Substitutions in a minibinder against a cyanobacterial universal stress protein

The binder covered a surface of this universal stress protein made up of its last strand, the neighboring helices and the loops near both chain ends.

Target sequence: MIQKILTALDYDDTCQSVFEQALDLAQATQSELKLLNVLALERDSSMMFSPYTDMDWREYEDQYRRLQTDSLKLLEDFAEKAKAVKVSADFAQEVGMAGPVICKLGKVWKADLIVVGSHGRKGLSEMLLGSVSNYVVHHATCSVMVVHQPD

Starting binder, 67 residues: MTFDELLRALSRLNGVEIERLSDDDFPEVDADSGRRKFTVPLPTASGRTIRLAFPADDPAALRALLR

A model of the two together, with the target as the first chain:
Amino acid sequence: MIQKILTALDYDDTCQSVFEQALDLAQATQSELKLLNVLALERDSSMMFSPYTDMDWREYEDQYRRLQTDSLKLLEDFAEKAKAVKVSADFAQEVGMAGPVICKLGKVWKADLIVVGSHGRKGLSEMLLGSVSNYVVHHATCSVMVVHQPD
Amino acid sequence: MTFDELLRALSRLNGVEIERLSDDDFPEVDADSGRRKFTVPLPTASGRTIRLAFPADDPAALRALLR
Repeated sequence: MIQKILTALDYDDTCQSVFEQALDLAQATQSELKLLNVLALERDSSMMFSPYTDMDWREYEDQYRRLQTDSLKLLEDFAEKAKAVKVSADFAQEVGMAGPVICKLGKVWKADLIVVGSHGRKGLSEMLLGSVSNYVVHHATCSVMVVHQPD
Repeated sequence: MTFDELLRALSRLNGVEIERLSDDDFPEVDADSGRRKFTVPLPTASGRTIRLAFPADDPAALRALLR
């Protein structure tokens, strides 16, 4: 019995289709939905060695703050859309490495399914996973659904 | 969630074309959850691919659920 669906969303061109698949599935299975966005650390060690000027650092901080705000707004808007169609939904924004954070929340919240996106790829292998989706597929303790984008 | 429940829900929503899958399409992944896990690529009528990774003891059980 599906009851809890954890959906990982980034502020990029994948989020709409990932959310729509997760929402449709939550409606069809009468499941709770939890929407998760994971932000990278603002000041990782590689940035501390940058030869950037103070102005470049301020631009980086402004871009990070905008991403944080826009990503949170995205989660809020998607949760409202889910509630509008009678799907129980909440959201969380976390900081860290996306794969590990997704798997940890999935375990702690006892998700029955984790939904993640990945860009589709042609060429060497049409089934290649991105690094986050690959991590989650290998490390999650529950089922995982990967939503690939068309080209 | 059972694999059967997931497939039934997806087939209603996305036009999953289960009959196009071959018995050889369930590669095992190296899972660290203490249980074997297999992947199933599910083509859809829209052209989007949905990949499921599902814990199972035996890939034959997954193939039986696809029939």

At the start, the binder's second strand paired with target V144 to H148, its first helix lay against target I2, L25 and L113, and a loop reached target H138 and H139. Every structure and binding effect described here was computed, not measured. Each variant was built on the running best, and its substitutions were kept only where stated.

Variant 1. Predicted binding after E5->D/L52->F was much weaker. Binder E5 had hydrogen-bonded to the backbone of target M1, and binder L52 had packed against target M145. The variant had no reliable placement. Aspartate may have been too short, or phenylalanine too bulky.

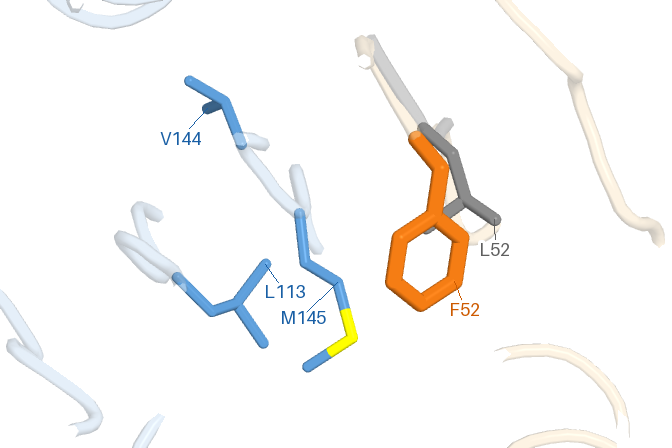
L52->F beside target L113, V144 and M145, with the old side chain gray, the new one orange and target residues blue. Throughout, dashed lines are the polar contacts of just the one model drawn; the text counts only contacts that most of the models share.

Variant 2. The modelled affinity conferred by D32->P/T49->R exceeded that of the running best. Binder P32 gave up aspartate's hydrogen bonds to target H138 and H139 but rested against both, while binder D30 gained a backbone hydrogen bond to H138. Binder R49 kept the strand pairing with target H148 and also reached target K122, though binder V29 lost target V137. A stiffer loop or arginine's longer reach may have helped, and both substitutions were carried forward.

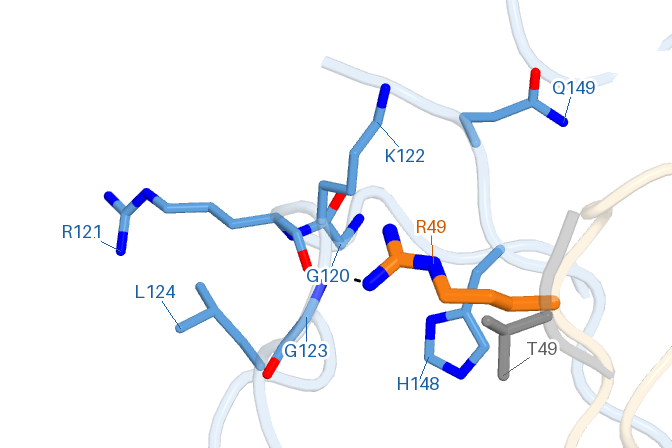
T49->R near target K122, H148 and Q149.

Variant 3. For the M1->D/R48->N variant, expected binding was far weaker than the running best's. Binder M1 had lain against target I2, and binder R48 against target Q21 and V147. No dependable complex emerged. Both replacements were short and polar, and one may have suited these partly nonpolar neighbors poorly.

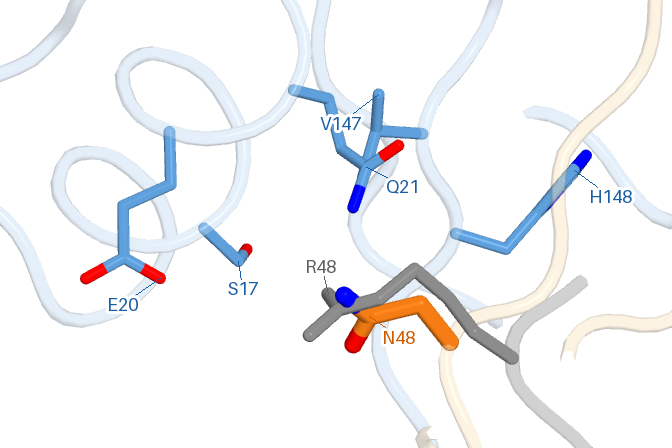
R48->N near target E20, Q21 and V147.

Variant 4. The L13->M/L52->Y variant was predicted to bind much less avidly than the running best. Binder L13 had fitted against helix residues D24, L25 and A28 of the target, and binder L52 against target M145. The binding position became uncertain. Flexible methionine or the larger, polar-tipped tyrosine may have spoiled a leucine's fit.

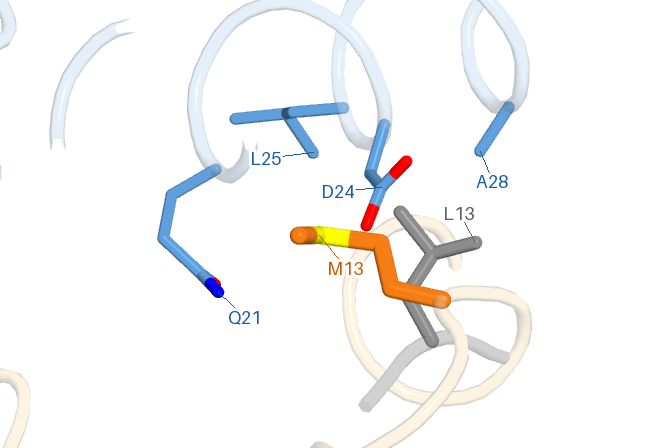
L13->M beside target D24, L25 and A28.

Variant 5. Computed binding after R48->Q/R51->N was about the same, and the pair was not kept. Binder Q48 lost target Q21 and only grazed V147. Binder N51 retained the backbone pairing with target V146 and added a hydrogen bond to H148. Losses and gains may have cancelled, but neither arginine appeared indispensable at this stage.

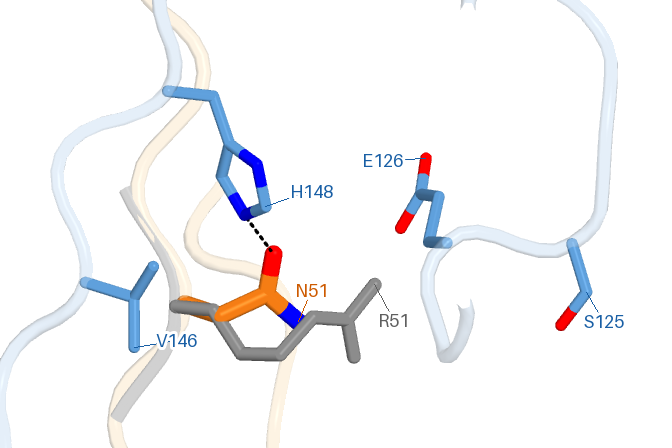
R51->N near target E126, V146 and H148.

Variant 6. The predicted affinity conferred by R12->S/L13->D trailed far behind that of the running best. Binder R12 had only brushed target A28 and T29, whereas binder L13 had sat against target D24, L25 and A28. No convincing arrangement was found. Aspartate was the likelier cause, since it brought negative charge to a partly hydrophobic patch beside an acid.

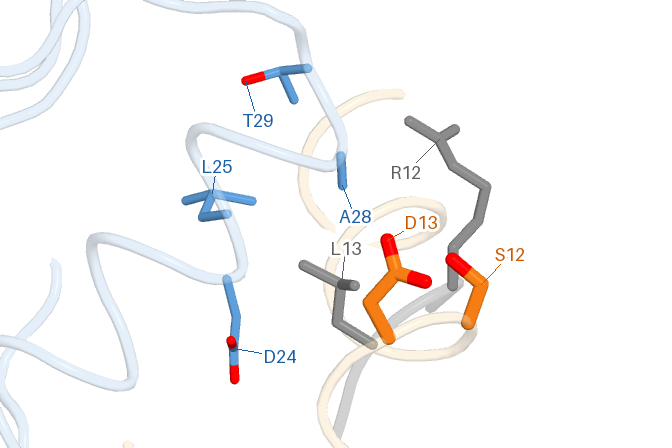
R12->S/L13->D beside target D24, L25, A28 and T29.

Variant 7. For the R51->Y/L52->F variant, expected binding was much weaker than the running best's. Binder R51 had paired with the backbone of target V146, and binder L52 had met target M145. The complex could not be placed reliably. Another ring at binder position 52 suggested crowding, though the tyrosine could also have contributed.

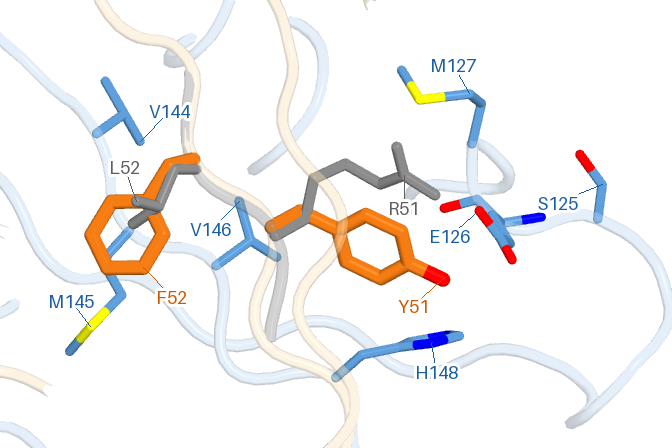
R51->Y/L52->F near target M127, M145, V146 and H148.

Variant 8. The A31->E/R49->Q variant was modelled to bind far less avidly than the running best. Binder A31 had skimmed target H138, while binder R49 had lain along target K122 and H148. With no trustworthy structure, a shorter side chain on the strand and a new charge in the loop both remained possible causes.

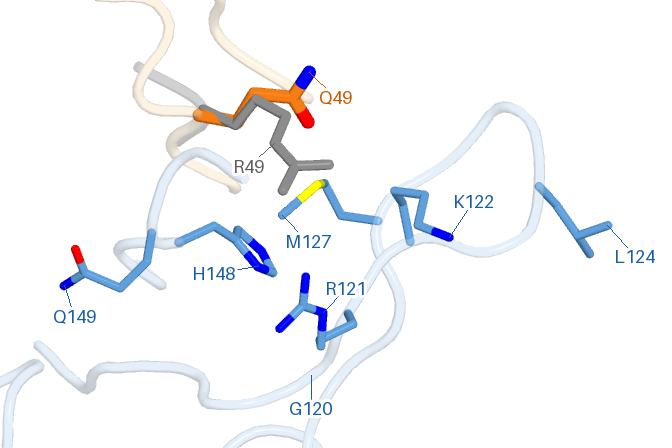
R49->Q near target K122, H148 and Q149.

Variant 9. Predicted binding after M1->N/T2->V was stronger. Binder N1 lost methionine's contact with target I2, but binder V2 took it up, where threonine had made no steady contact. Binder E5 also settled against I2, moving its hydrogen bond from the backbone of target M1 to that of I2. Replacing threonine's hydroxyl with a methyl plausibly suited this hydrophobic spot. The pair entered the running best.

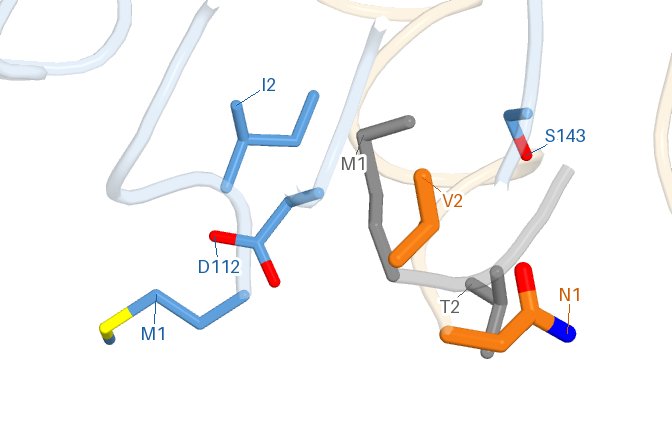
M1->N/T2->V near target M1, I2 and D112, with the old binder laid onto the new pose.

Variant 10. The computed affinity conferred by K37->R/R51->T fell far short of the running best's. Binder K37 had hydrogen-bonded to the backbone of target V137 and A140, whereas arginine merely leaned on V137. Binder P32 also lost target H139. Binder T51 kept its pairing with target V146 and gained a hydrogen bond to H148, so the loss of lysine's bonds seemed the better explanation.

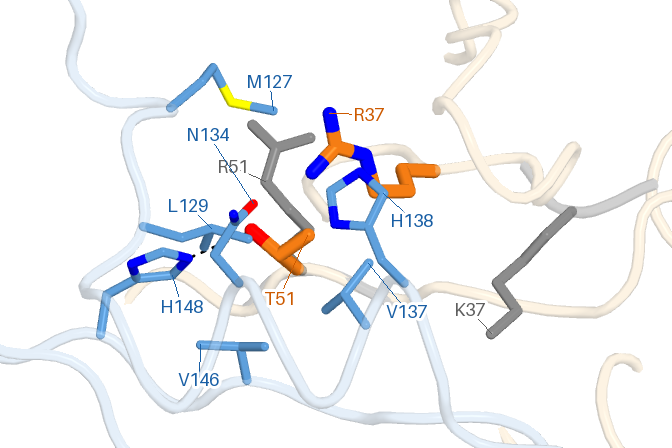
K37->R/R51->T near target V137, H138, V146 and H148.

Variant 11. For the N14->K/I50->L variant, expected binding was far weaker than the running best's. Binder N14 had hydrogen-bonded to target Q21, and binder I50 had pressed against target M145. The model gave no firm placement. Lysine may have missed the amide's bond, or leucine may have suited the strand less well than beta-branched isoleucine.

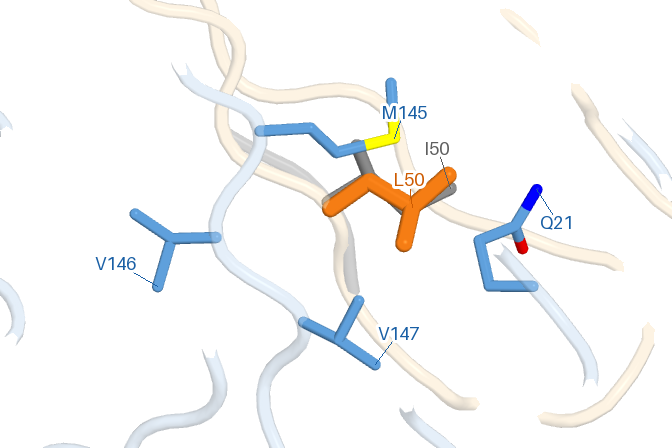
I50->L near target Q21, M145 and V147.

Variant 12. The L6->G/P32->A variant was predicted to bind much less avidly than the running best. Binder L6 had nestled among target I2, L25 and L113, and binder P32 had touched target H139. The binder's position was left unresolved. Glycine probably emptied the hydrophobic patch and loosened the helix, although alanine may also have relaxed the loop.

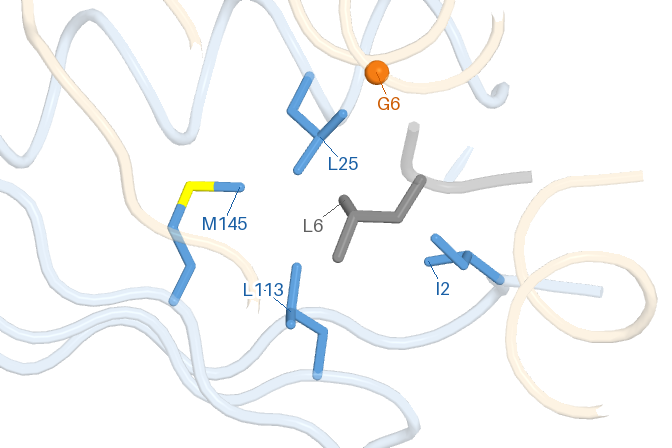
L6->G near target I2, L25 and L113, with the variant laid onto the earlier design's pose.

Variant 13. Modelled binding after N14->Q/A53->K was much weaker. Binder N14 had bonded to target Q21, while binder A53 had paired with the backbone of target V144 and tucked against V137. No credible complex formed. A long, charged lysine may not have fitted there, though the longer amide could also have been responsible.

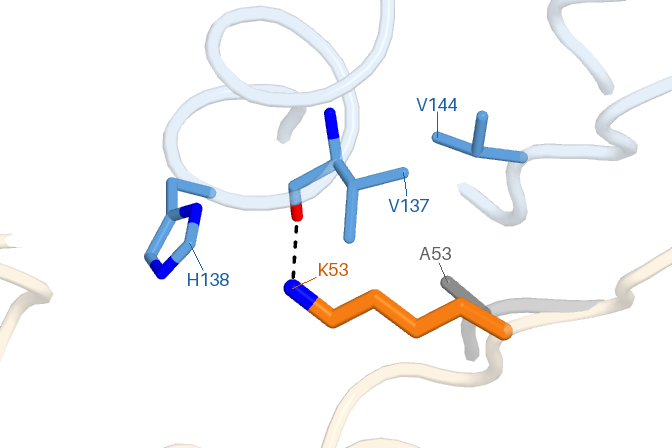
A53->K beside target V137, H138 and V144.

Variant 14. The predicted affinity conferred by R51->F/F54->W was far below that of the running best. Binder F51 kept the pairing with target V146 and added packing against M127 and H148. Binder W54 met target S143, which phenylalanine had only grazed. Binder R48 lost a salt bridge it had by then formed with target E20, but the contacts did not readily explain so large a drop.

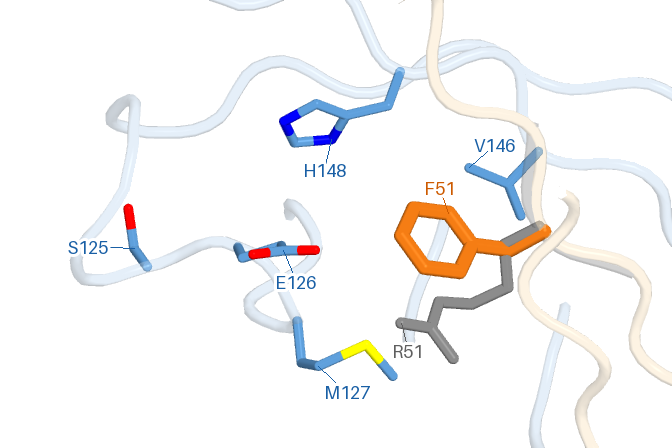
R51->F near target M127, V146 and H148.

Variant 15. For the A31->K/K37->Q variant, expected binding was much weaker than the running best's. Binder A31 had hardly touched target H138, while binder K37 had bonded to the backbone of target V137 and A140. The placement was unreliable. Neutral glutamine may have been a poor substitute for lysine's ammonium group near backbone carbonyls, though the loop substitution could also have mattered.

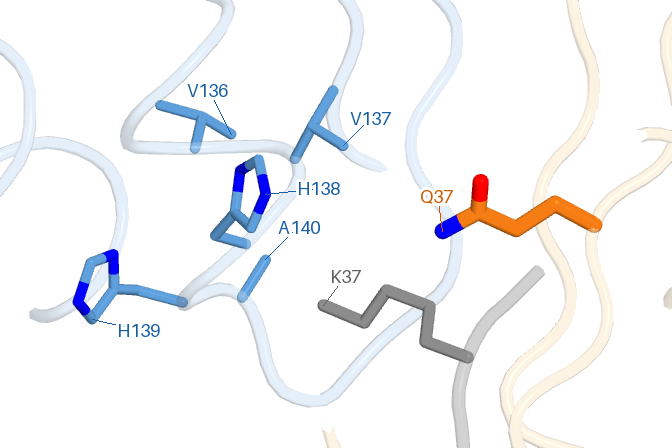
K37->Q near target V137, H138 and A140, with the variant laid onto the earlier design's pose.

Variant 16. The L52->H/P55->S variant was computed to bind far less avidly than the running best. Binder L52 had covered target M145, and binder P55 had lightly touched target T141, C142 and S143. No clear binding mode remained. Every ring tried at binder position 52 had accompanied a large loss, suggesting a preference for leucine, though none was tested alone.

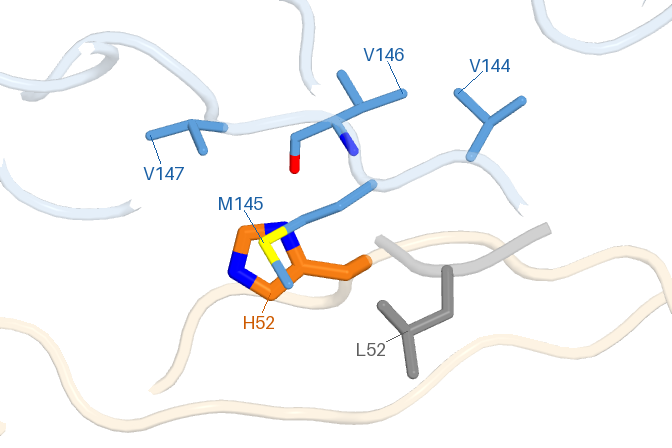
L52->H beside target V144, M145 and V146, with the variant laid onto the earlier design's pose.

Variant 17. Predicted binding after A31->L/R48->Y was much weaker. Binder R48 had formed a salt bridge with target E20, hydrogen-bonded to Q21 and lain against V147, whereas tyrosine held no steady contact. Binder L31 packed more fully against target H138. Losing arginine's interactions may have hurt, but glutamine had been tolerated there earlier, so tyrosine's shape or the loop leucine may also have been at fault.

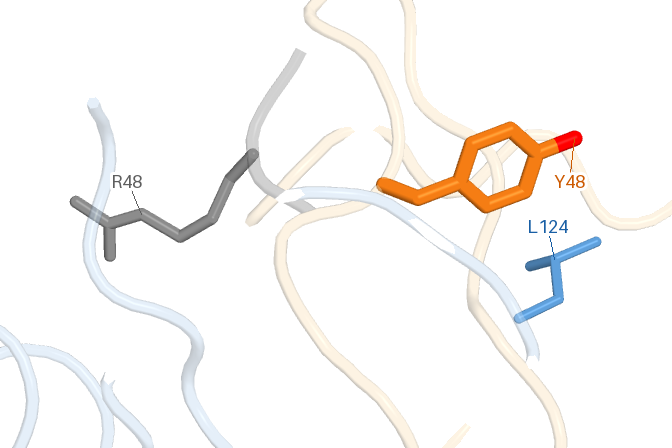
R48->Y with target L124, with the old binder laid onto the new pose.

Variant 18. The modelled affinity conferred by E5->K/L6->G trailed that of the running best by a wide margin. Binder K5 lost glutamate's hydrogen bond to the backbone of target I2 and only brushed target M1. Binder G6 lost target L25 and L113 and scarcely reached I2. New packing by binder F3 and L10 apparently could not make up for these losses.

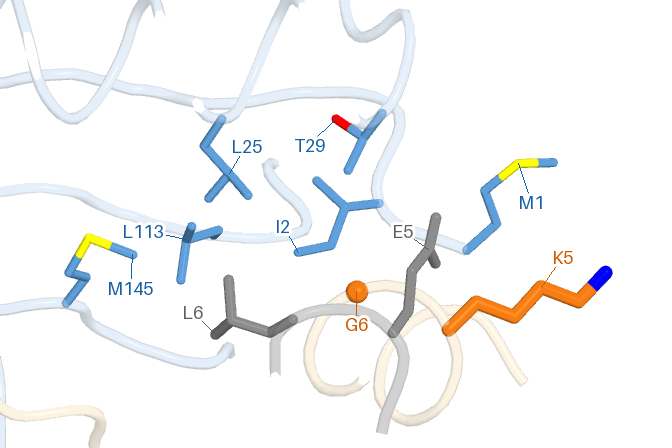
E5->K/L6->G near target M1, I2, L25 and L113.

Variant 19. For the P27->R/V29->I variant, expected binding was stronger than the running best's. Binder position 27 made no steady target contact before or after. Binder V29 had touched target H138, and isoleucine reached V137 as well. The extra carbon plausibly improved the packing, though removing proline could have reshaped the loop. Both substitutions were kept.

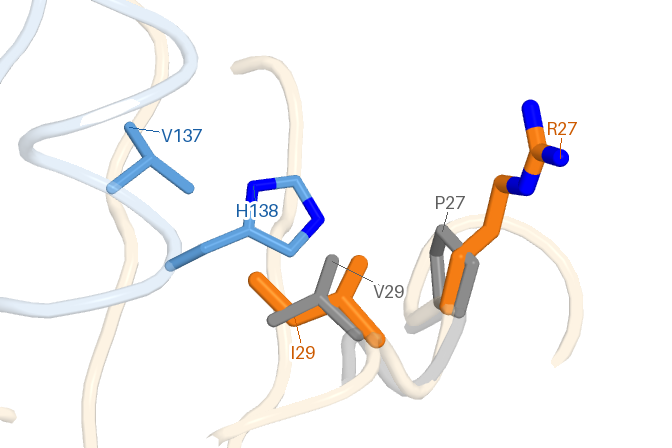
P27->R/V29->I near target V137 and H138.

This last variant was the overall best, carrying M1->N/T2->V/P27->R/V29->I/D32->P/T49->R. It had a confidently modelled interface and was predicted to bind far more strongly than the starting design.

Final binder: NVFDELLRALSRLNGVEIERLSDDDFREIDAPSGRRKFTVPLPTASGRRIRLAFPADDPAALRALLR

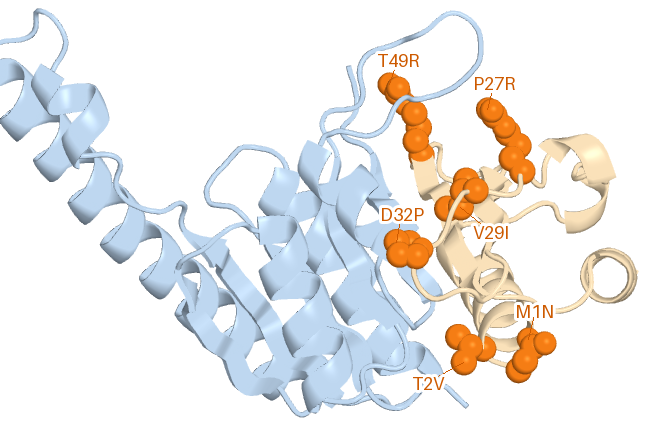
The final complex, with the target pale blue, the binder pale orange and side chains that differ from the start as orange spheres.

Because substitutions came in pairs, the preferences at single positions remained inferences. The predictions favored a binder strand paired through R49, R51 and A53 with target H148, V146 and V144, with a small side chain at position 53. Target M145 called for aliphatic cover from binder L10, I50 and L52. Along the helix, the favored residues were binder V2 and L6 at target I2, and binder L13 at target L25 and A28. In the loop, they were binder I29 and P32 against target V137 to H139.

Around that core, the predictions favored binder E5 and K37 bonding to exposed target backbone, binder N14 at target Q21, and binder R48 and R49 forming salt bridges with target E20 and D151. They disfavored variants with rings at binder positions 51 or 52, glycine at 6, charge at 13 or 53, larger side chains at 31, or a replacement for K37, even arginine.